Q: The target is bacterial phosphoribosylglycinamide formyltransferase.

Target sequence: MGDSVKVSLEPRDPAPAKAGPAASAPGPEARAALERVRRISLALPEAHEKVAWGAPTFRVRDRLFVMFVDNHHRDGRLAIWCNAPPGVQGRLVEADPKHFFVPPYVGPGGWIGVRLDTGLEWRVVAGIVREAYKVVAPKRLITALEQARTRV

Starting minibinder: PPSLAEIIRRLAAELKRSGSPGVREAAYAALFAYFMRRYAGGDSDDDDEEEQEEDEEALDEFEEEIFA

Co-folded model of the target and the binder:
């Protein structure tokens, strides 16, 4: 089997209506999942969303920590690709391969794929996204996040 | 020395002329992985945003040229 090196969505166009006929409209499950990912990601200090490579990406100070990926490789998966601390990818995939996978392109760098279509609790997804954010965020924003979690 | 964006654009042009489709895809995957390590690694630098935007644009153009 060949590797999944293709990007299935066109990454950019100048006008908003860019979806070519090759990309199907997102289904209700994908739209709901994206809204959940947005709520989780954009609650983090200074996080913002930017579309790149045809996909929603979530960033702090323009450093990516999450990419929302809906069937982009015709693999039938609804997922996010998240940055992860060293060693975490291997442990999660080994412990729970139904929910976690090694994503294409960024998998060798330690990123983790998290399926959103397999019943994984959104609390777990939120925790994974917060850890991804901590990999790239400036220290003072991480401190602010940690203080908010302790319920001032 | 040339910027990463210049290197990406030059490589894309060369591979469009003479690279097989499989080589183009592998080159893109390697560049995308490098981009992610560079810009998602946690090093902070105030100038990274402008450099990142230029590199991202070049990578988008690469993908457009070789997968169109």
């Amino acid at each position: 089997m060949g590797d999944s090196v293709k990007v299935s969505l066109e990454p950019r166009d100048p006008a908003p209506a860019k979806a070519g006929p090759a990309a199907s409209a997102p289904g209700p499950e994908a739209r709901a999942a994206l809204e959940r990912v947005r709520r989780i990601s954009l609650a983090l200090p200074e996080a913002h969303e930017k579309v790149a490579w045809g996909a929603p990406t979530f960033r702090v100070r323009d450093r990516l920590f999450v990419m929302f990926v809906d069937n982009h490789h015709r693999d039938g998966r609804l997922a996010i690709w998240c940055n992860a601390p060293p060693g975490v990818q291997g442990r999660l995939v080994e412990a729970d391969p139904k929910h976690f996978f090694v994503p294409p392109y960024v998998g060798p760098g330690g990123w983790i794929g998290v399926r959103l279509d397999t019943g994984l609790e959104w609390r777990v997804v939120a925790g994974i996204v917060r850890e991804a954010y901590k990999v790239v965020a400036p220290k003072r924003l991480i401190t602010a996040l940690e203080q908010a979690r302790t319920r001032v | 020395p040339p910027s990463l964006a210049e290197i990406i654009r030059r490589l894309a042009a060369e591979l469009k002329r003479s690279g097989s489709p499989g080589v183009r895809e592998a080159a893109y995957a390697a560049l995308f992985a490098y981009f992610m390590r560079r810009y998602a690694g946690g090093d902070s630098d105030d100038d990274d945003e402008e450099e990142q935007e230029e590199d991202e644009e070049a990578l988008d153009e690469f993908e457009e040229e070789i997968f169109a």

All structures and effects discussed here come from computation, not from experiment.

What happens when the binder's third helix takes L59I, D60R and E63D?

A: The predicted effect is negative. In the starting binder, L59 and D60 rest against the target's W53, D60 also hydrogen-bonds to it, and E63 has no lasting contact. The variant cannot be placed reliably on the target. Disturbing the contacts around W53 is a plausible cause, though no single mutation can be blamed.

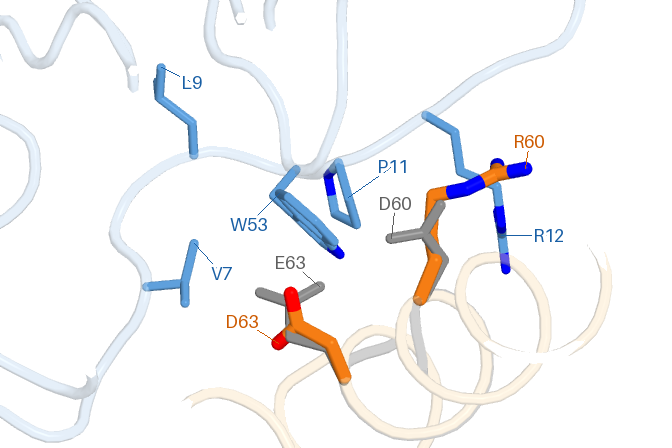
D60R and E63D are overlaid on the earlier pose near target V7, L9, P11, R12 and W53, with old side chains gray, new ones orange and target residues blue. Each close-up shows one of several predicted models, with close polar atoms joined by dashes; the text goes by what most predictions agree on, which may be fewer bonds.

Q: What about Y39D in helix 2 and E64L in helix 3?

A: This variant scores below the start, which remains the running best. Y39 only grazes target R63 and L64, and E64 makes no steady contact. No dependable pose emerges after the change, a result these sparse contacts do not explain.

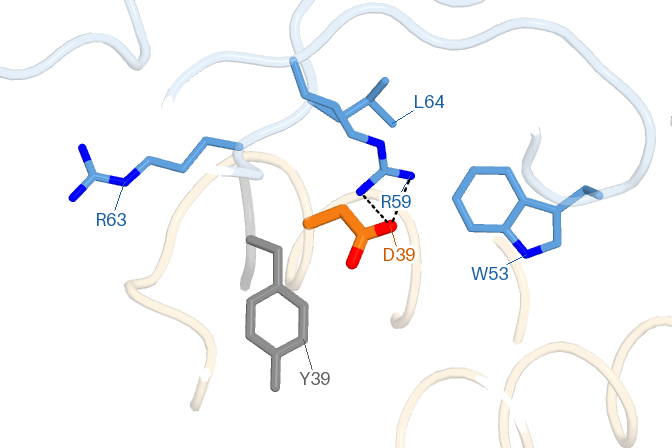
Y39D is shown with target W53, R59, R63 and L64.

Q: How do Y28F, S44A and D60E fare?

A: Computed binding goes up, and all three are carried forward. In helix 2, F28 still brushes target W53 but no longer Y105. In the following loop, A44 adds light contacts with target V136 and P138. E60 lies against W53 without the hydrogen bond D60 makes. The pose also shifts, giving binder Y39 a backbone hydrogen bond to target R63, so the gain may reflect the overall fit.

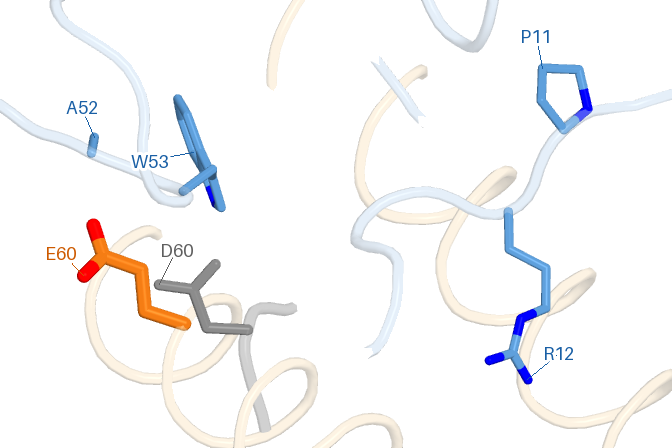
D60E appears beside target P11, R12, A52 and W53.

Q: And F35I in helix 2 with E56I in helix 3?

A: They are predicted to diminish binding sharply. In the running best, both residues press on target W53, and E56 forms salt bridges with target K50 and R59. The variant has no trustworthy pose. Isoleucine offers neither an aromatic face nor a negative charge, and either loss could matter.

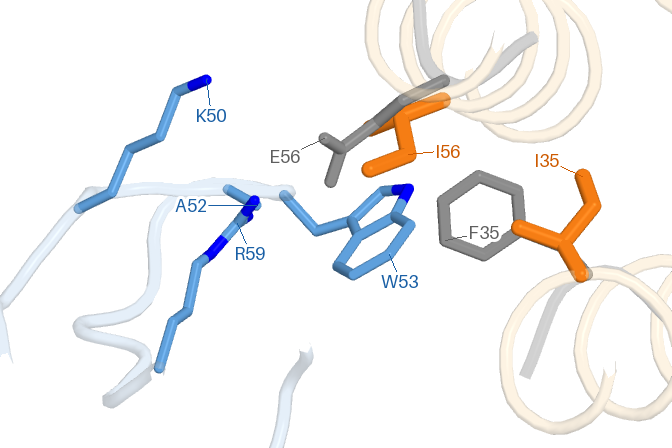
E56I and F35I are drawn with target K50, A52, W53 and R59.

Q: What do A29Y and F35S do in helix 2?

A: They make a far poorer predicted binder, with no clear placement. A29 sits against target Y105, where tyrosine may be too bulky, while serine removes the ring that F35 lays on target W53. Crowding and lost packing are both possible causes.

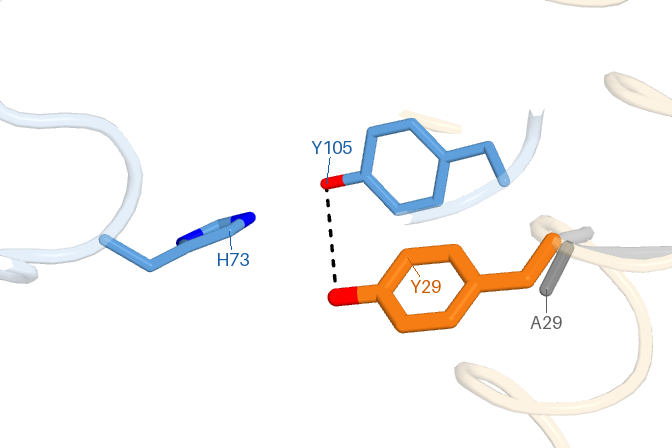
A29Y is shown near target H73 and Y105.

Q: What follows from F28H with the loop mutation D43E?

A: Computed binding goes down steeply, and the pose becomes uncertain. Beforehand, F28 just skims target W53 and D43 makes a backbone hydrogen bond to target R63. A more polar ring or a longer loop side chain might unsettle this arrangement, but the contacts hardly account for so large a drop.

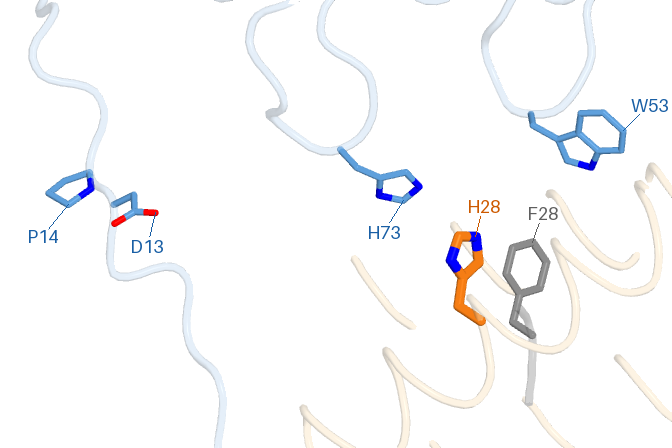
F28H appears with target D13, P14, W53 and H73.

Q: How about Y39F, D45T and F67V?

A: The predicted effect is strongly negative, with no reliable complex. In the running best, Y39 has its backbone hydrogen bond to target R63, loop residue D45 lightly touches that arginine, and F67 in the tail rests on target P14. Removing the tyrosine hydroxyl or shrinking the tail's nonpolar surface might contribute, but the effects cannot be separated.

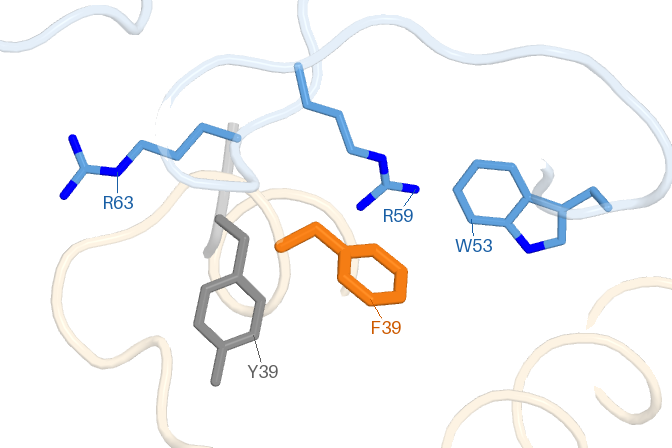
Y39F is drawn alongside target W53, R59 and R63.

Q: What is the result of G22E, A40S and D47F?

A: The combination is predicted to boost binding and becomes the running best. In helix 2, S40 keeps alanine's backbone hydrogen bond to target N83, while also nestling against target L64 and hydrogen-bonding to its backbone. In the loop, F47 lies against target R63, where D47 has no steady partner.

Both changes plausibly help, since a small hydroxyl can reach backbone in a tight space and aromatic rings pair well with arginine. Position 22 stays out of contact. Elsewhere, binder E60 gains a hydrogen bond to the backbone of target W53, and Y39 loses its bond to R63.

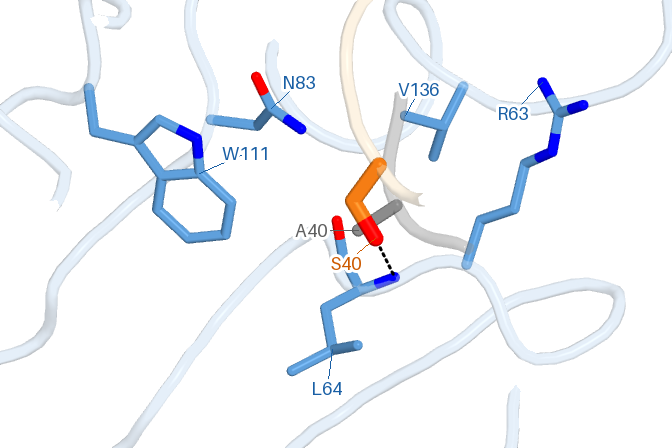
A40S is shown among target R63, L64, N83, W111 and V136.

Q: Suppose that design takes S40M, A44D and E56W?

A: It then scores far below the running best and has no convincing pose. Methionine lacks the small hydroxyl that S40 directs at target L64, and tryptophan cannot replace E56's salt bridges to target K50 and R59. Both also add bulk that may not fit. A44 only brushes target R63, so its role is unclear.

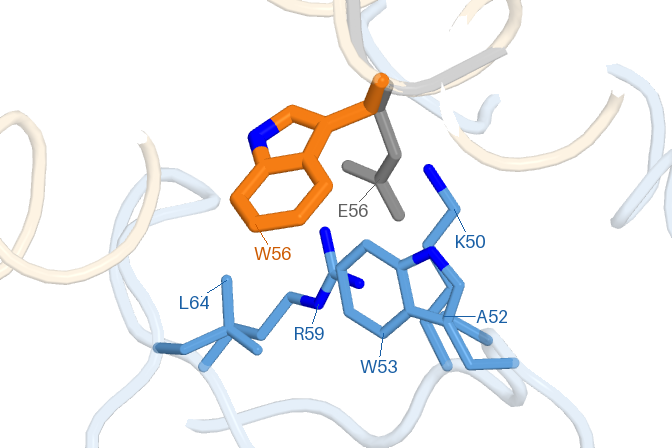
E56W is overlaid on the earlier pose with target K50, A52, W53, R59 and L64.

Q: What about D45P in the loop and Q52M in helix 3?

A: This is a better predicted binder, and both mutations stay. Position 45 goes from a faint contact with target R63 to a backbone hydrogen bond. M52 leans on target D62, replacing glutamine's hydrogen bond to that residue's backbone.

Binder D46 gains a salt bridge with R63, F47 now reaches D62, and E49 replaces E56 as the like charge near D62. Proline may stiffen the loop in a useful shape, although methionine could share the credit.

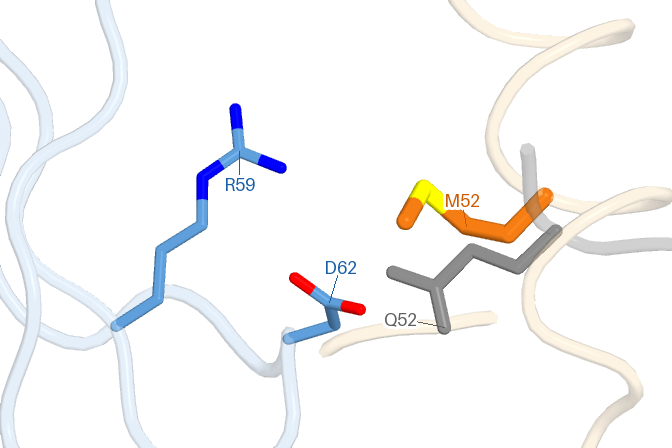
Q52M appears next to target R59 and D62.

Q: How do I7V in helix 1 and D46P in the loop compare?

A: Computed binding is essentially unchanged, so neither is kept. Position 7 has no stable target contact either way. P46 gives up the salt bridge and merely grazes target R63, suggesting that this charge pair is dispensable.

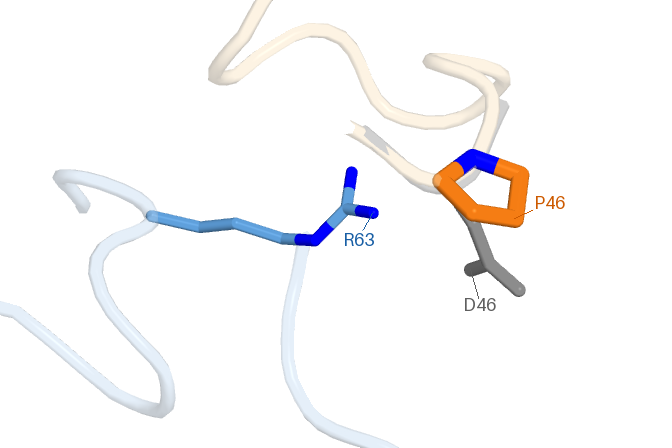
D46P is drawn with target R63.

Q: And M36N in helix 2 with E60I in helix 3?

A: The pair is predicted to diminish binding greatly. M36 fits against target L64, V106 and W111, whereas N36 reaches only V106. A short polar amide probably suits this hydrophobic patch poorly. I60 still touches target W53 but loses E60's hydrogen bond to its backbone and the contact with target A52, so both helices give something up.

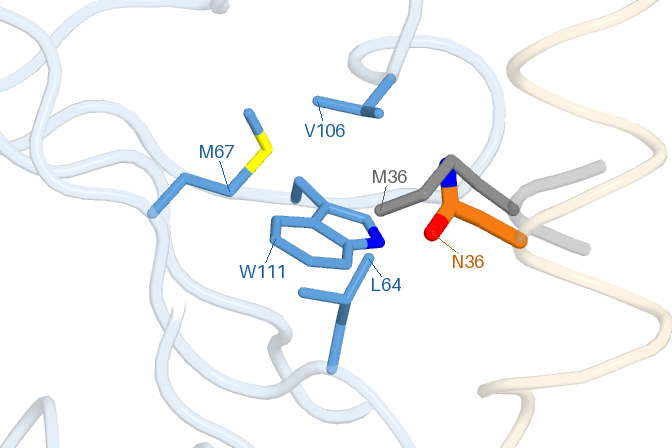
M36N is shown with target L64, M67, V106 and W111.

Q: What do the loop mutations A44Q and P45D bring?

A: Computed binding goes down. Q44 exchanges alanine's backbone hydrogen bond to target R63 for glancing contacts with target R63, V135, A137 and P138. D45 retains its position's backbone bond, but binder D46 loses its salt bridge. Since that bridge seems expendable in the D46P variant, the lost bond at 44 or a looser loop is the likelier cause.

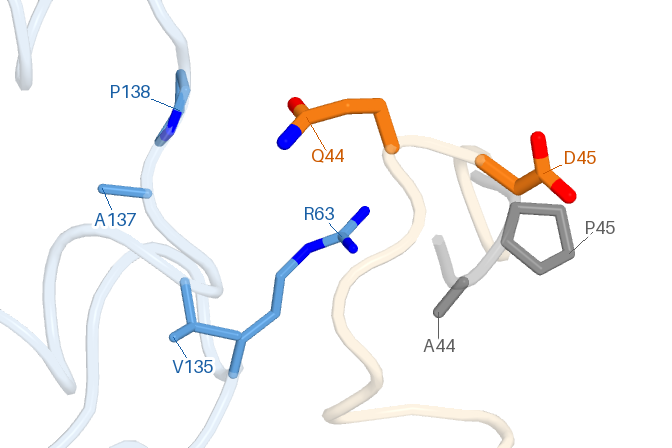
A44Q and P45D appear with target R63, V135, A137 and P138, with the old binder overlaid on the new pose.

Q: What happens with A33S, S40E and G42P?

A: The variant is a much poorer predicted binder, and its placement is unresolved. A33 in helix 2 and G42 in the loop make only slight contacts, with target Y105 and V135 respectively. Glutamate may be too large for S40's spot between target L64 and N83, and proline may forbid a bend that glycine allows.

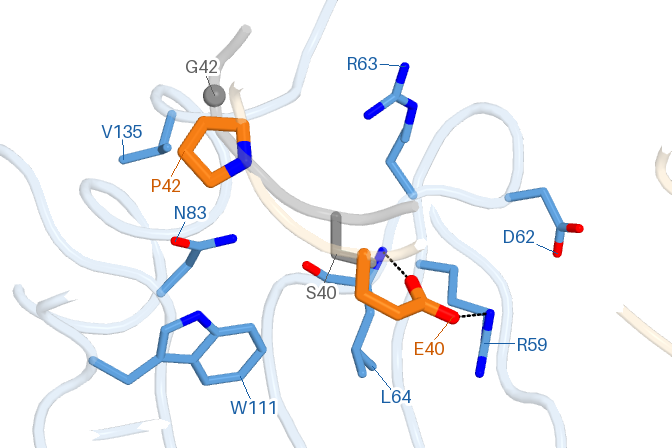
S40E and G42P are drawn among target R59, D62, R63, L64, N83, W111 and V135.

Q: How about I66V and A68P, at the binder's C-terminal end?

A: The predicted effect is positive, making this the running best. Neither position holds a steady target contact before or after. Binder E63 newly settles against target W53, perhaps through an adjustment at the end of helix 3, but the mutated residues offer no direct explanation.

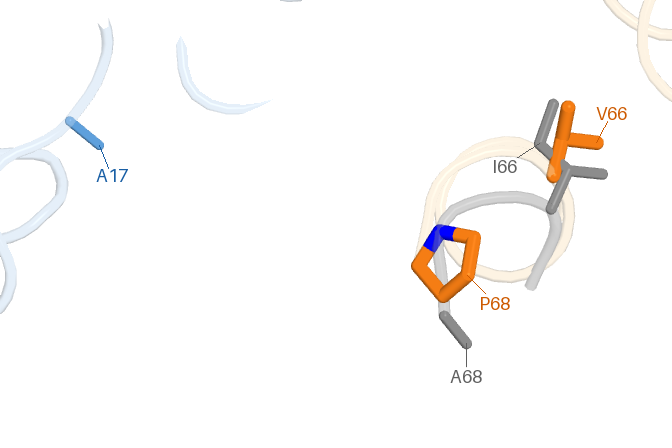
A68P and I66V are shown with target A17.

Q: What comes of M36I and P45Q?

A: This variant scores below the running best. I36 keeps target V106 and W111 but loses L64, just as N36 loses it, which suggests that methionine's reach matters as well as its nonpolar character. Q45 preserves the backbone hydrogen bond to target R63, though without proline's rigidity. An added contact between binder E60 and target A52 does not make up the difference.

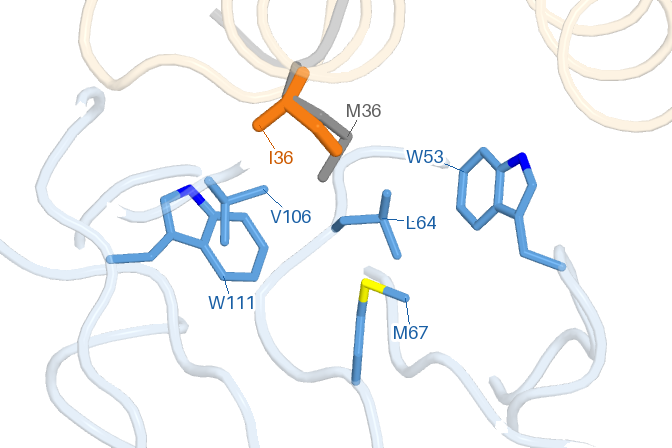
M36I appears among target W53, L64, M67, V106 and W111.

Q: And Y39L with E56D?

A: Computed binding goes down by a wide margin. D56 keeps its contact with target W53 and the salt bridge to R59, but loses the one to K50, probably because aspartate is shorter. Where Y39 only skims target R63, L39 packs against target W53 and L64 and forms a backbone-to-backbone hydrogen bond with L64.

Binder M36 also gains W53, but S40 loses its hold on L64 and P45 its bond to R63. New contacts can apparently displace more useful ones.

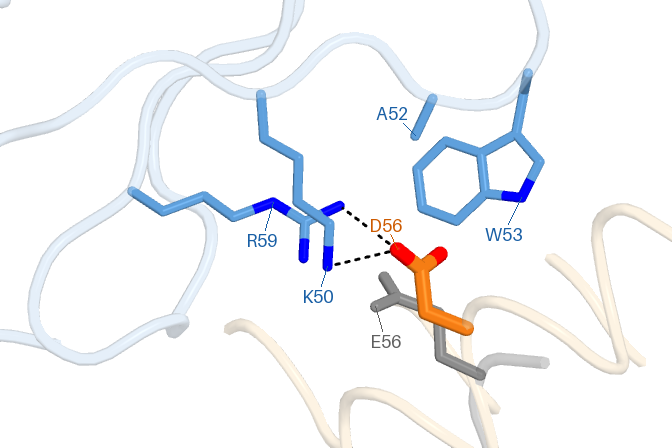
E56D is drawn with target K50, A52, W53 and R59.

Q: Which design is best overall?

A: It is the one carrying G22E, Y28F, A40S, S44A, D45P, D47F, Q52M, D60E, I66V and A68P. It is a far better predicted binder than the start, and its interface is modelled with confidence.

Final sequence: PPSLAEIIRRLAAELKRSGSPEVREAAFAALFAYFMRRYSGGDAPDFDEEEMEEDEEALEEFEEEVFP

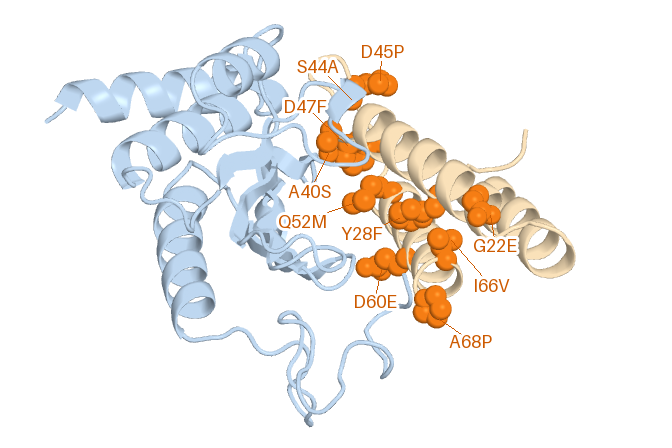
The final complex shows the target in pale blue and the binder in pale orange, with side chains that differ from the start as orange spheres.

Q: What does this target want from a binder?

A: The mutations come in groups, so preferences at single positions are inferences. On helix 2, the predictions favor a nonpolar face: F28 and A29 against target Y105, F32 across W53, M67, Y105 and V106, F35 on W53, and a long, flexible M36 spanning L64, V106 and W111. Position 40 suits a small residue, with serine bonding to target L64 and N83.

In the loop, they favor A44 and P45 making backbone hydrogen bonds to target R63, and an aromatic F47 against D62 and R63. On helix 3, they favor M52 against target D62 and a glutamate at 56, long enough to bridge both K50 and R59. Binder L59, E60 and E63 gather around target W53, with E60 bonding to its backbone.

The predictions disfavor variants that remove the ring at 35, shorten or branch 36, replace Y39, put bulk at 29 or 40, substitute E56, or give up the acidic side chain at 60.